Biochemist: An exposed leucine, with lysines just along the same helix, marks this site on adenylate kinase from Bacteroidota. The binder is a three-helix minibinder of 64 residues.

Target sequence: MKNDIIFIGGIHGVGKGTLCERIESELGIVHLSASEVLKWKDFNVDSSDKRVADIDATQDRLLKNLKGVVTSGKTYLLDGHFCLLNKESKIEKVPEEVFIGINPKKIIVVSETPEIIAKRLSQRDGKRYETSLLEKMQNTEIEHAQYISSLLGLEMFEIQSDSYSTLKEVINN

Starting binder: MTEQQKDGLFLMAFVEIIAIGDPEKRERELRKLLKLLEKEPEEFRNKMYKKFLEYAEEVERRNQ

The two are predicted to dock like this:
Amino acid sequence: MKNDIIFIGGIHGVGKGTLCERIESELGIVHLSASEVLKWKDFNVDSSDKRVADIDATQDRLLKNLKGVVTSGKTYLLDGHFCLLNKESKIEKVPEEVFIGINPKKIIVVSETPEIIAKRLSQRDGKRYETSLLEKMQNTEIEHAQYISSLLGLEMFEIQSDSYSTLKEVINN
Amino acid sequence: MTEQQKDGLFLMAFVEIIAIGDPEKRERELRKLLKLLEKEPEEFRNKMYKKFLEYAEEVERRNQ
């Protein structure tokens, strides 16, 4: 049986993490990044095959989530991005091949006003962020998400960071 | 998980890793990803190495 993936995007600082944590706790839907999903599959590998040992310090979250959620039909809330800021501070679109491969059943993008995003990132990182750059990143994120959704024949859902009830409704149907 | 979904997840992870600014963290995360990939069959590993290289070359080309 193949796993259903709901892809949730939004730039850093948008408030996505808080929404995803609520979904995970209230609906029991596992909230993972691509790397975490790969590690979670490794956790389920037969112990006779290799070392079951998990050397990644972030694996505690995966174990807790696995113990707290038991489902016969596995749905993942895949936490990701449609664009990234590279090491040279240029905006890079995530290639469409990623999304063709992932083949999500639903695409959700969380958005927020750039000023609020800047405040959140400044508080987290202790440095100043330009709202104009954040606005450009978020516009690129939404535009690329729209392109990918069209490419995959999916409706794109844009959710504001304070719209938990709408997010819950979109995830459930 | 289908082979197609694994393909996408590995590529997404690679894309995220090469965007990391700290070279030590980037190298560490890349090593973890390659260790996971080593558990896959050789044909799948070789396909993914090719995709990783193609993406990395495209990024370098765009930055010139």

What kind of evidence do we have?

Structural biologist: Every structure and binding effect here is computed, with nothing measured.

Biochemist: Binder L9 sits against target A34, V37, L38 and L78, and binder R62 forms a salt bridge with target E92. Is L9M+R62A worse at binding than the starting design?

Structural biologist: Yes, it is predicted to be far worse, with no reliable placement on the target. A flexible methionine may fit the hydrophobic patch poorly, and alanine cannot form the salt bridge, but the two effects cannot be separated.

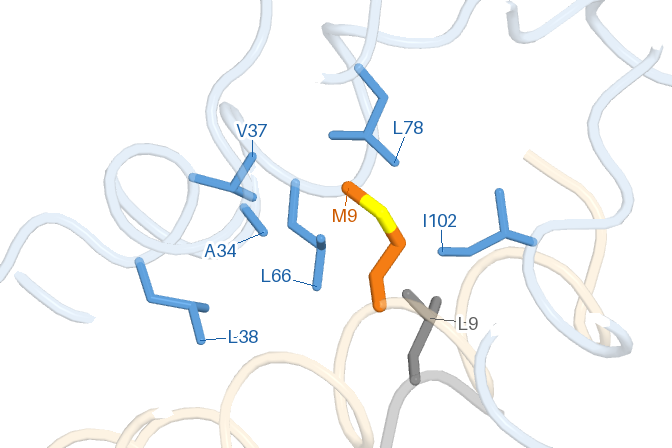
L9M near target A34, V37, L38 and L78, with the old side chain gray, the new one orange and target residues blue. Dashes in these pictures mark polar contacts in a single prediction; some don't hold up in repeat predictions, and the text doesn't count them.

Biochemist: Binder K6, in the first helix, lies near the similarly charged target K41. Does K6L leave binding better or worse?

Structural biologist: Better, by prediction, so this becomes the current lead. L6 rests against target K41, which also gains a salt bridge with binder E40. Leucine probably removes repulsion while covering the lysine's hydrocarbon stem.

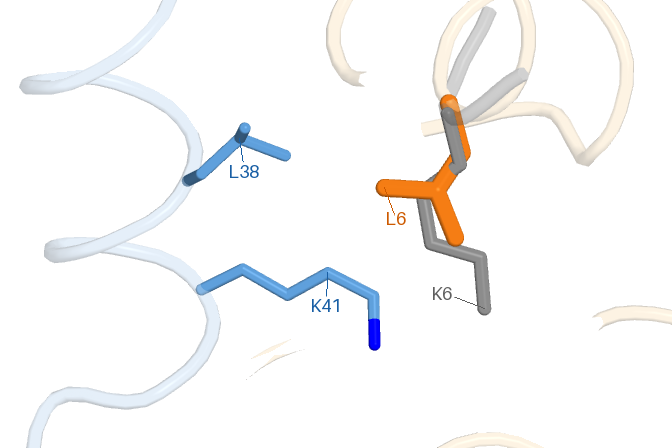
K6L beside target L38 and K41.

Biochemist: Binder G21, in a loop, grazes target K87, while binder R62 pairs with target E92. After G21S+R62D, does binding go down?

Structural biologist: No, predicted binding goes up, and both substitutions carry forward. S21 makes no lasting contact. D62 forms a backbone hydrogen bond to target K90 and lies against target E92 despite their like charges, while binder V59 gains contact with target N86. This variant cannot show which substitution helps.

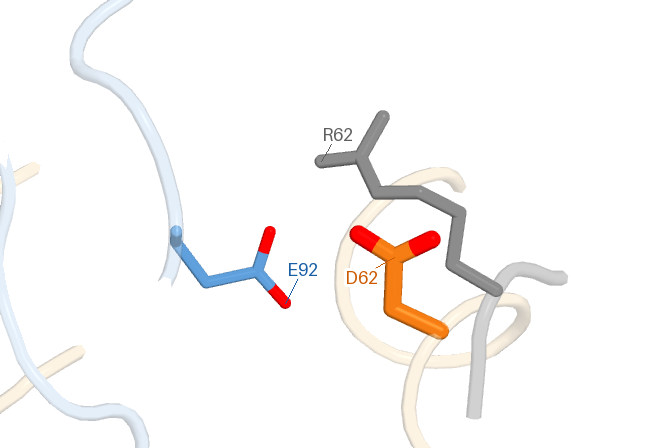
R62D beside target E92.

Biochemist: Binder M12 nestles among target A34, V94 and V98, and binder R26 skims target K87. Does M12I+R26M hurt binding?

Structural biologist: Yes, severely in the prediction, which gives no dependable complex. Isoleucine branches near the backbone and may not fit where slender methionine does, although R26M could contribute.

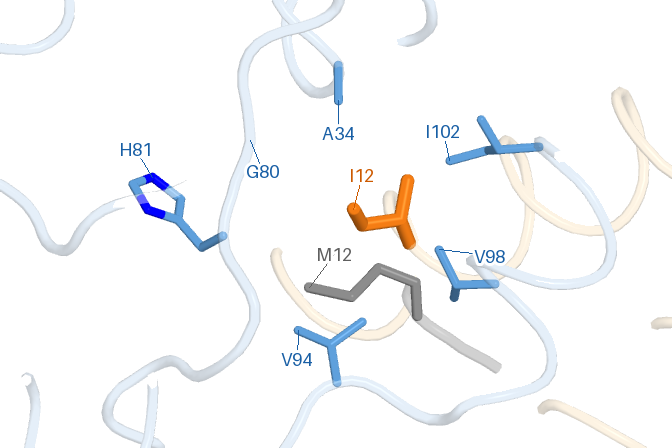
M12I among target A34, H81, V94 and V98.

Biochemist: Binder L6 leans on target K41. Is L6A a stronger binder than the current lead?

Structural biologist: No, it is computed to be much weaker, with no well-defined binding position. Alanine is uncharged too, so leucine's advantage over lysine probably also depends on its nonpolar bulk.

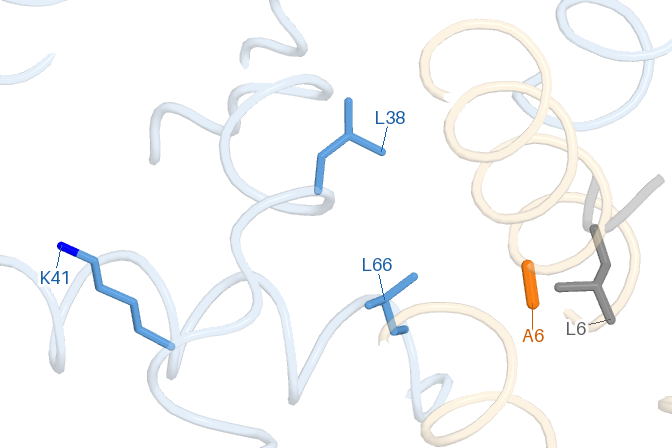
L6A near target L38, K41 and L66.

Biochemist: Binder L53, in the third helix, has no consistent contact with the target. Is L53A stronger or weaker?

Structural biologist: Stronger, as modelled, and it becomes the current lead. A53 makes no consistent contact either, so the interface does not explain the gain.

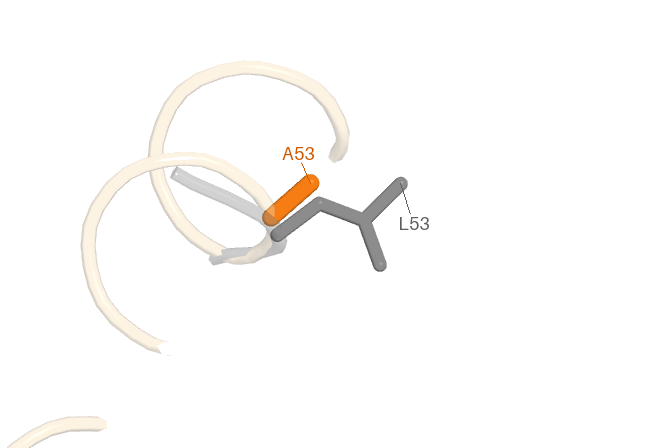
L53A, with no target residue near enough to draw.

Biochemist: In that same helix, binder V59 touches target N86 and E92. Is V59P worse at binding?

Structural biologist: Yes, far worse by prediction. P59 loses those contacts, and hydrogen bonds from binder M1, Q5 and D62 to target M1, N3 and K90, respectively, disappear. Proline lacks the backbone hydrogen a helix needs, so it probably distorts this one.

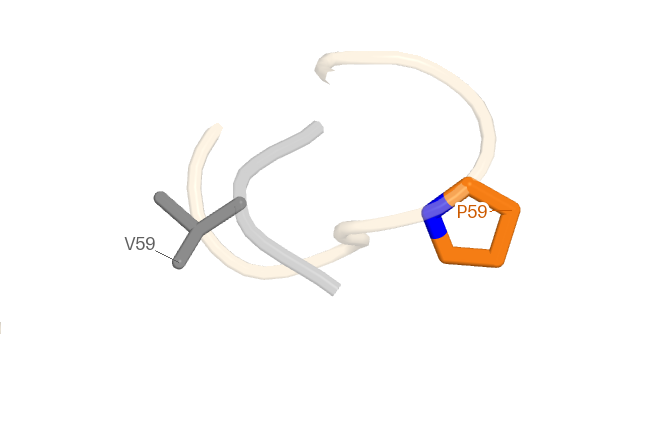
V59P, with the old binder laid onto the new pose and no target residue near enough to draw.

Biochemist: Binder E40 reaches from a loop to form its salt bridge with target K41. Does E40D leave binding better or worse?

Structural biologist: Much worse, in the prediction, and no convincing complex emerges. Aspartate keeps the charge but is one carbon shorter, which suggests that reach matters here.

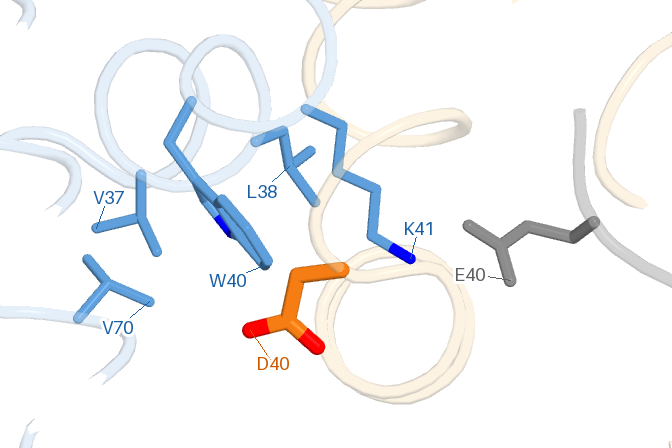
E40D laid onto the earlier design's pose, near target L38, W40 and K41.

Biochemist: Binder M1 shares a backbone hydrogen bond with the target's own M1. After M1V, does binding go down?

Structural biologist: Yes, predicted binding falls. V1 keeps that hydrogen bond, so the contacts offer no clear cause, though methionine's longer side chain may suit this edge better.

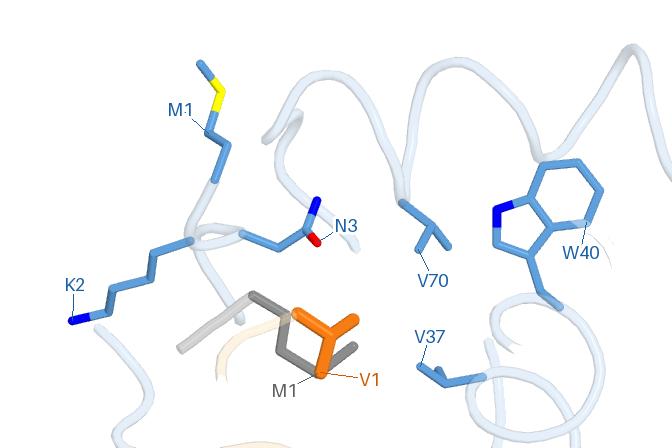
M1V near target M1, K2, W40 and V70.

Biochemist: Binder R26 only brushes target K87, and binder E40 pairs with target K41. Does R26W+E40D hurt binding?

Structural biologist: Yes, the computed loss is large. W26 lies against target E92 and P95, D40 loses the salt bridge, and the binder shifts, with its M1 and Q5 trading hydrogen bonds for new packing. E40D fares very poorly alone, so the tryptophan need not be at fault, but it brings no rescue.

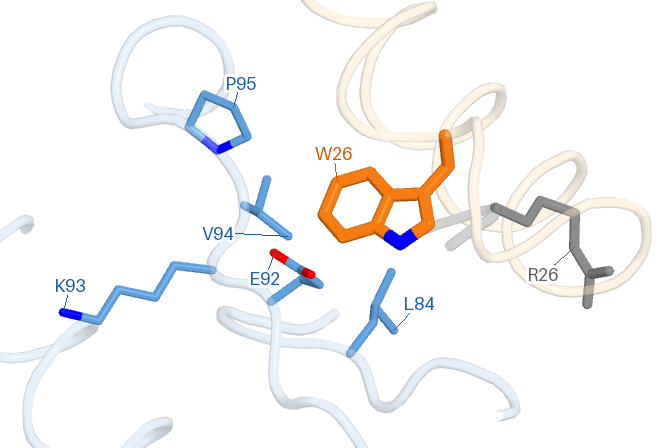
R26W near target L84, E92 and P95, with the old binder laid onto the new pose.

Biochemist: Binder E16 has only glancing contact with target S35, D79, G80, H81 and L84. Is E16V a stronger binder?

Structural biologist: No, it is predicted to be far weaker, and its placement is uncertain. Valine may suit this partly polar patch badly, and it is also less favorable in a helix than glutamate.

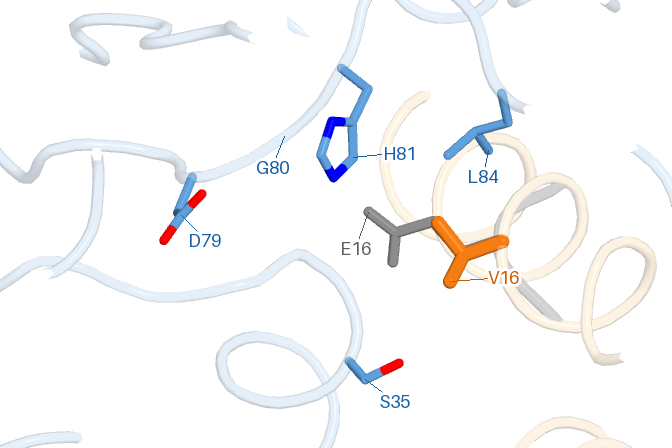
E16V laid onto the earlier design's pose, near target S35, D79, G80, H81 and L84.

Biochemist: Binder L33, in the second helix, just reaches target L38. Is L33M stronger or weaker?

Structural biologist: Neither; it is modelled about on par, and the current lead keeps leucine. M33 has no persistent target contact, so this marginal position seems to tolerate a similar side chain.

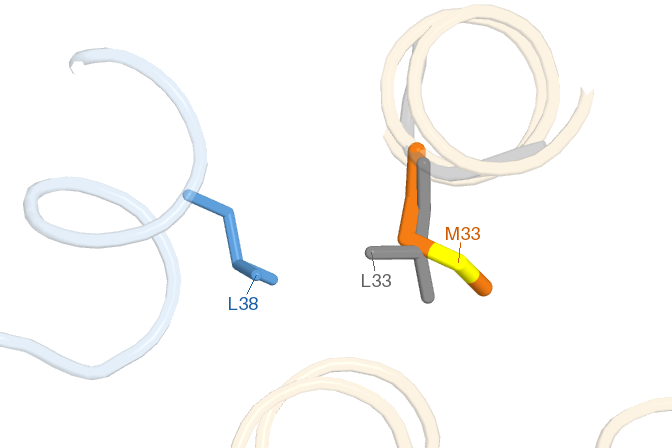
L33M near target L38.

Biochemist: Binder D62 has its backbone hydrogen bond to target K90 but sits against the acidic target E92. Is D62R worse at binding?

Structural biologist: No, it is predicted to be better, and becomes the current lead. The salt bridge to target E92 returns, plausibly turning repulsion into attraction. Binder N63 gains a hydrogen bond to target E88 and binder Q5 meets target K2, while binder V59 leaves target N86. This hints that G21S drives the earlier paired gain, though its contacts do not show how.

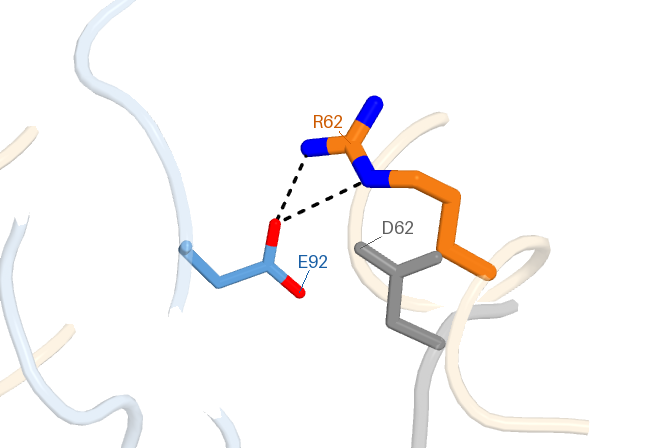
D62R beside target E92.

Biochemist: Binder F10 covers target L38, the exposed leucine. Does F10L leave binding better or worse?

Structural biologist: Far worse, as computed. L10 no longer holds on to the target. Binder L6 picks up target L66 and K67, binder Q5 exchanges target K2 for I5, and binder M1 loses target M1 and K41. Leucine probably lacks the ring's reach and broad face.

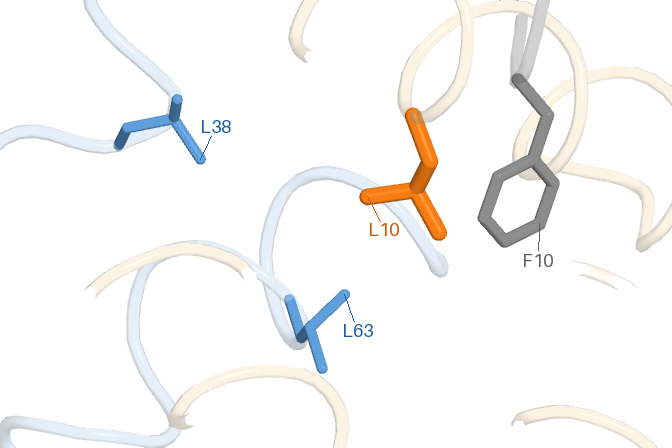
F10L near target L38 and L63.

Biochemist: Binder E16 still lightly touches target S35, G80, H81 and L84. After E16I, does binding go down?

Structural biologist: Yes, predicted binding drops sharply, with no trustworthy bound arrangement. Like valine, isoleucine is nonpolar and branches near the backbone, and either property could be responsible. Light contact evidently need not mean a position is free to change.

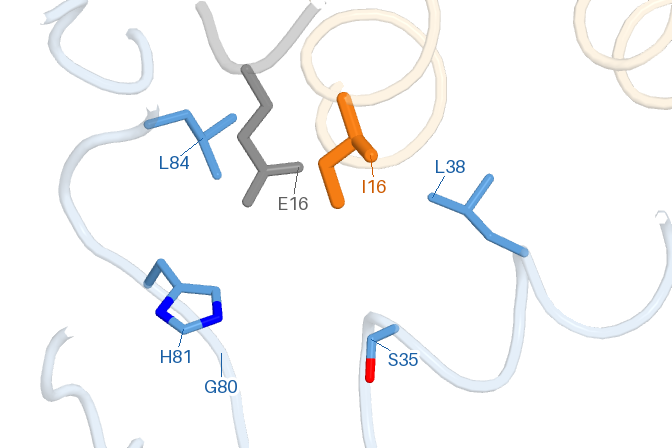
E16I near target S35, G80, H81 and L84.

Biochemist: Binder M12 contacts target A34, V94 and V98, while binder N63 hydrogen-bonds to target N86 and E88. Does M12H+N63K hurt binding?

Structural biologist: Yes, the predicted damage is large. H12 meets target F7, G80 and V98 and hydrogen-bonds to the backbone of target H81. K63 touches target E88 without asparagine's hydrogen bonds, and both it and binder R26 lie near the positive target K87. Burying a polar ring and crowding like charges could each be costly.

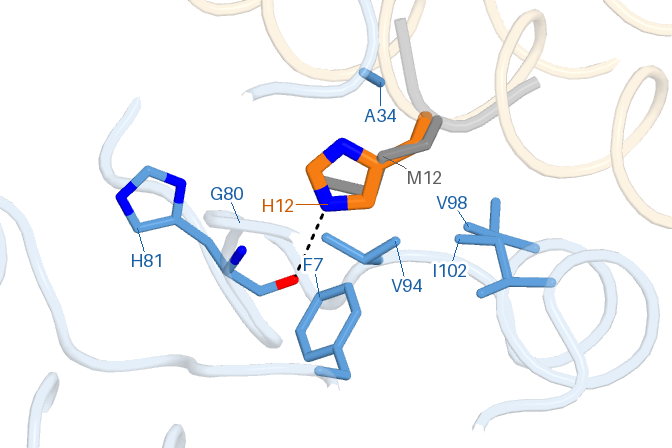
M12H among target F7, G80, H81 and V98.

Biochemist: Returning to binder F10 against target L38, is F10Y a stronger binder?

Structural biologist: No, it is expected to be weaker. Y10 still covers target L38, binder L36 gains contact with target D42, and binder K39 forms a salt bridge with that aspartate. These contacts do not explain the loss; perhaps the added hydroxyl is costly to remove from water.

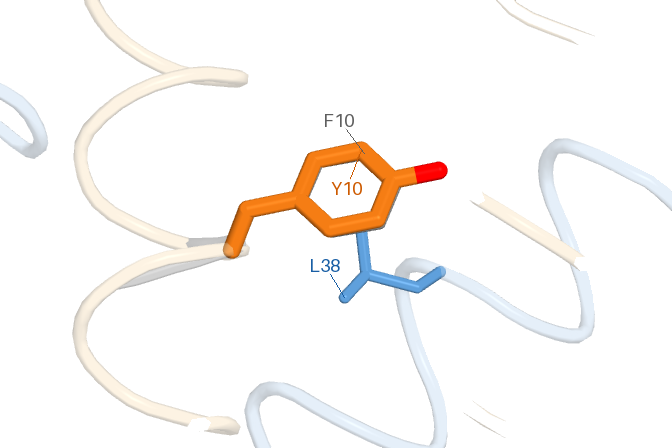
F10Y beside target L38.

Biochemist: With binder F10 on target L38, and binder E16 skimming target S35, G80, H81 and L84, is F10L+E16R stronger or weaker?

Structural biologist: Much weaker, by prediction. L10 loses its contact, R16 lies against target S35, and the binder moves. Its M12 meets target F7 and its L33 meets target L38, while its M1 and T2 lose contacts. F10L alone is very damaging, so the arginine's share is unclear.

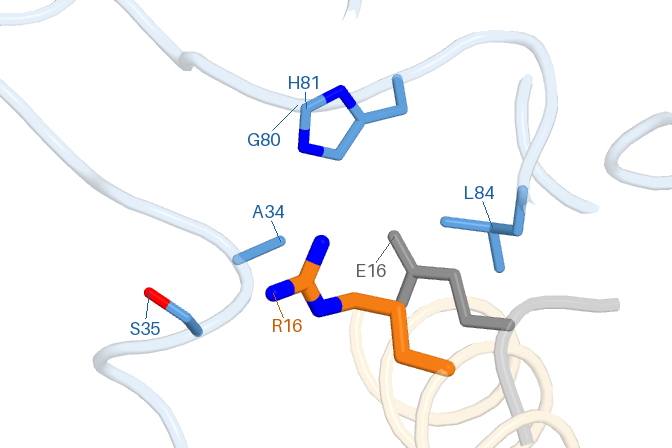
E16R near target A34, S35, G80, H81 and L84.

Biochemist: Which design comes out best overall?

Structural biologist: The one carrying K6L+G21S+L53A, with arginine back at position 62. It is predicted to bind far better than the start, with a confidently modelled interface.

Its sequence: MTEQQLDGLFLMAFVEIIAISDPEKRERELRKLLKLLEKEPEEFRNKMYKKFAEYAEEVERRNQ

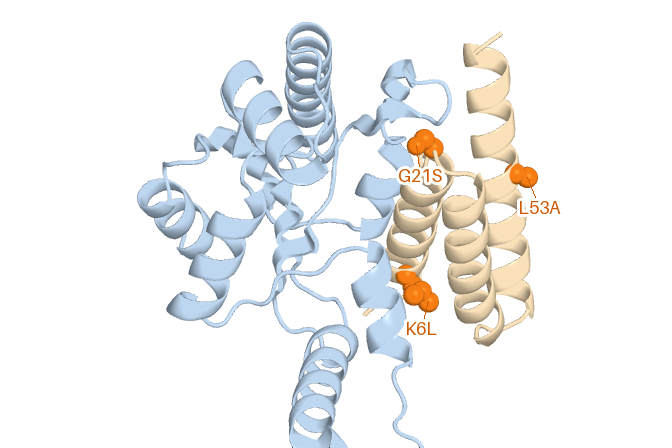
The whole final complex, with the target pale blue, the binder pale orange and side chains that differ from the start as orange spheres.

Biochemist: What does this target want from a binder?

Structural biologist: The predictions favor a nonpolar face on the binder's first helix: L6 against target K41, F10 over target L38, L9 among target A34, V37, L38 and L78, and M12 against target A34, V94 and V98. Single substitutions support L6 and F10, while the case for L9 and M12 rests on contacts and paired changes.

Around that face, they favor a binder glutamate at 40, long enough to reach target K41, and an arginine at 62 opposite target E92. Binder Q4, Q5 and N63 supply hydrogen bonds. Binder M1, E16 and A53, and probably S21, are preferred for reasons the contacts leave open.

They disfavor lysine or alanine at binder position 6, a smaller or hydroxyl-bearing side chain at 10, valine or isoleucine at 16, a shortened acid at 40, and proline within the helix at 59.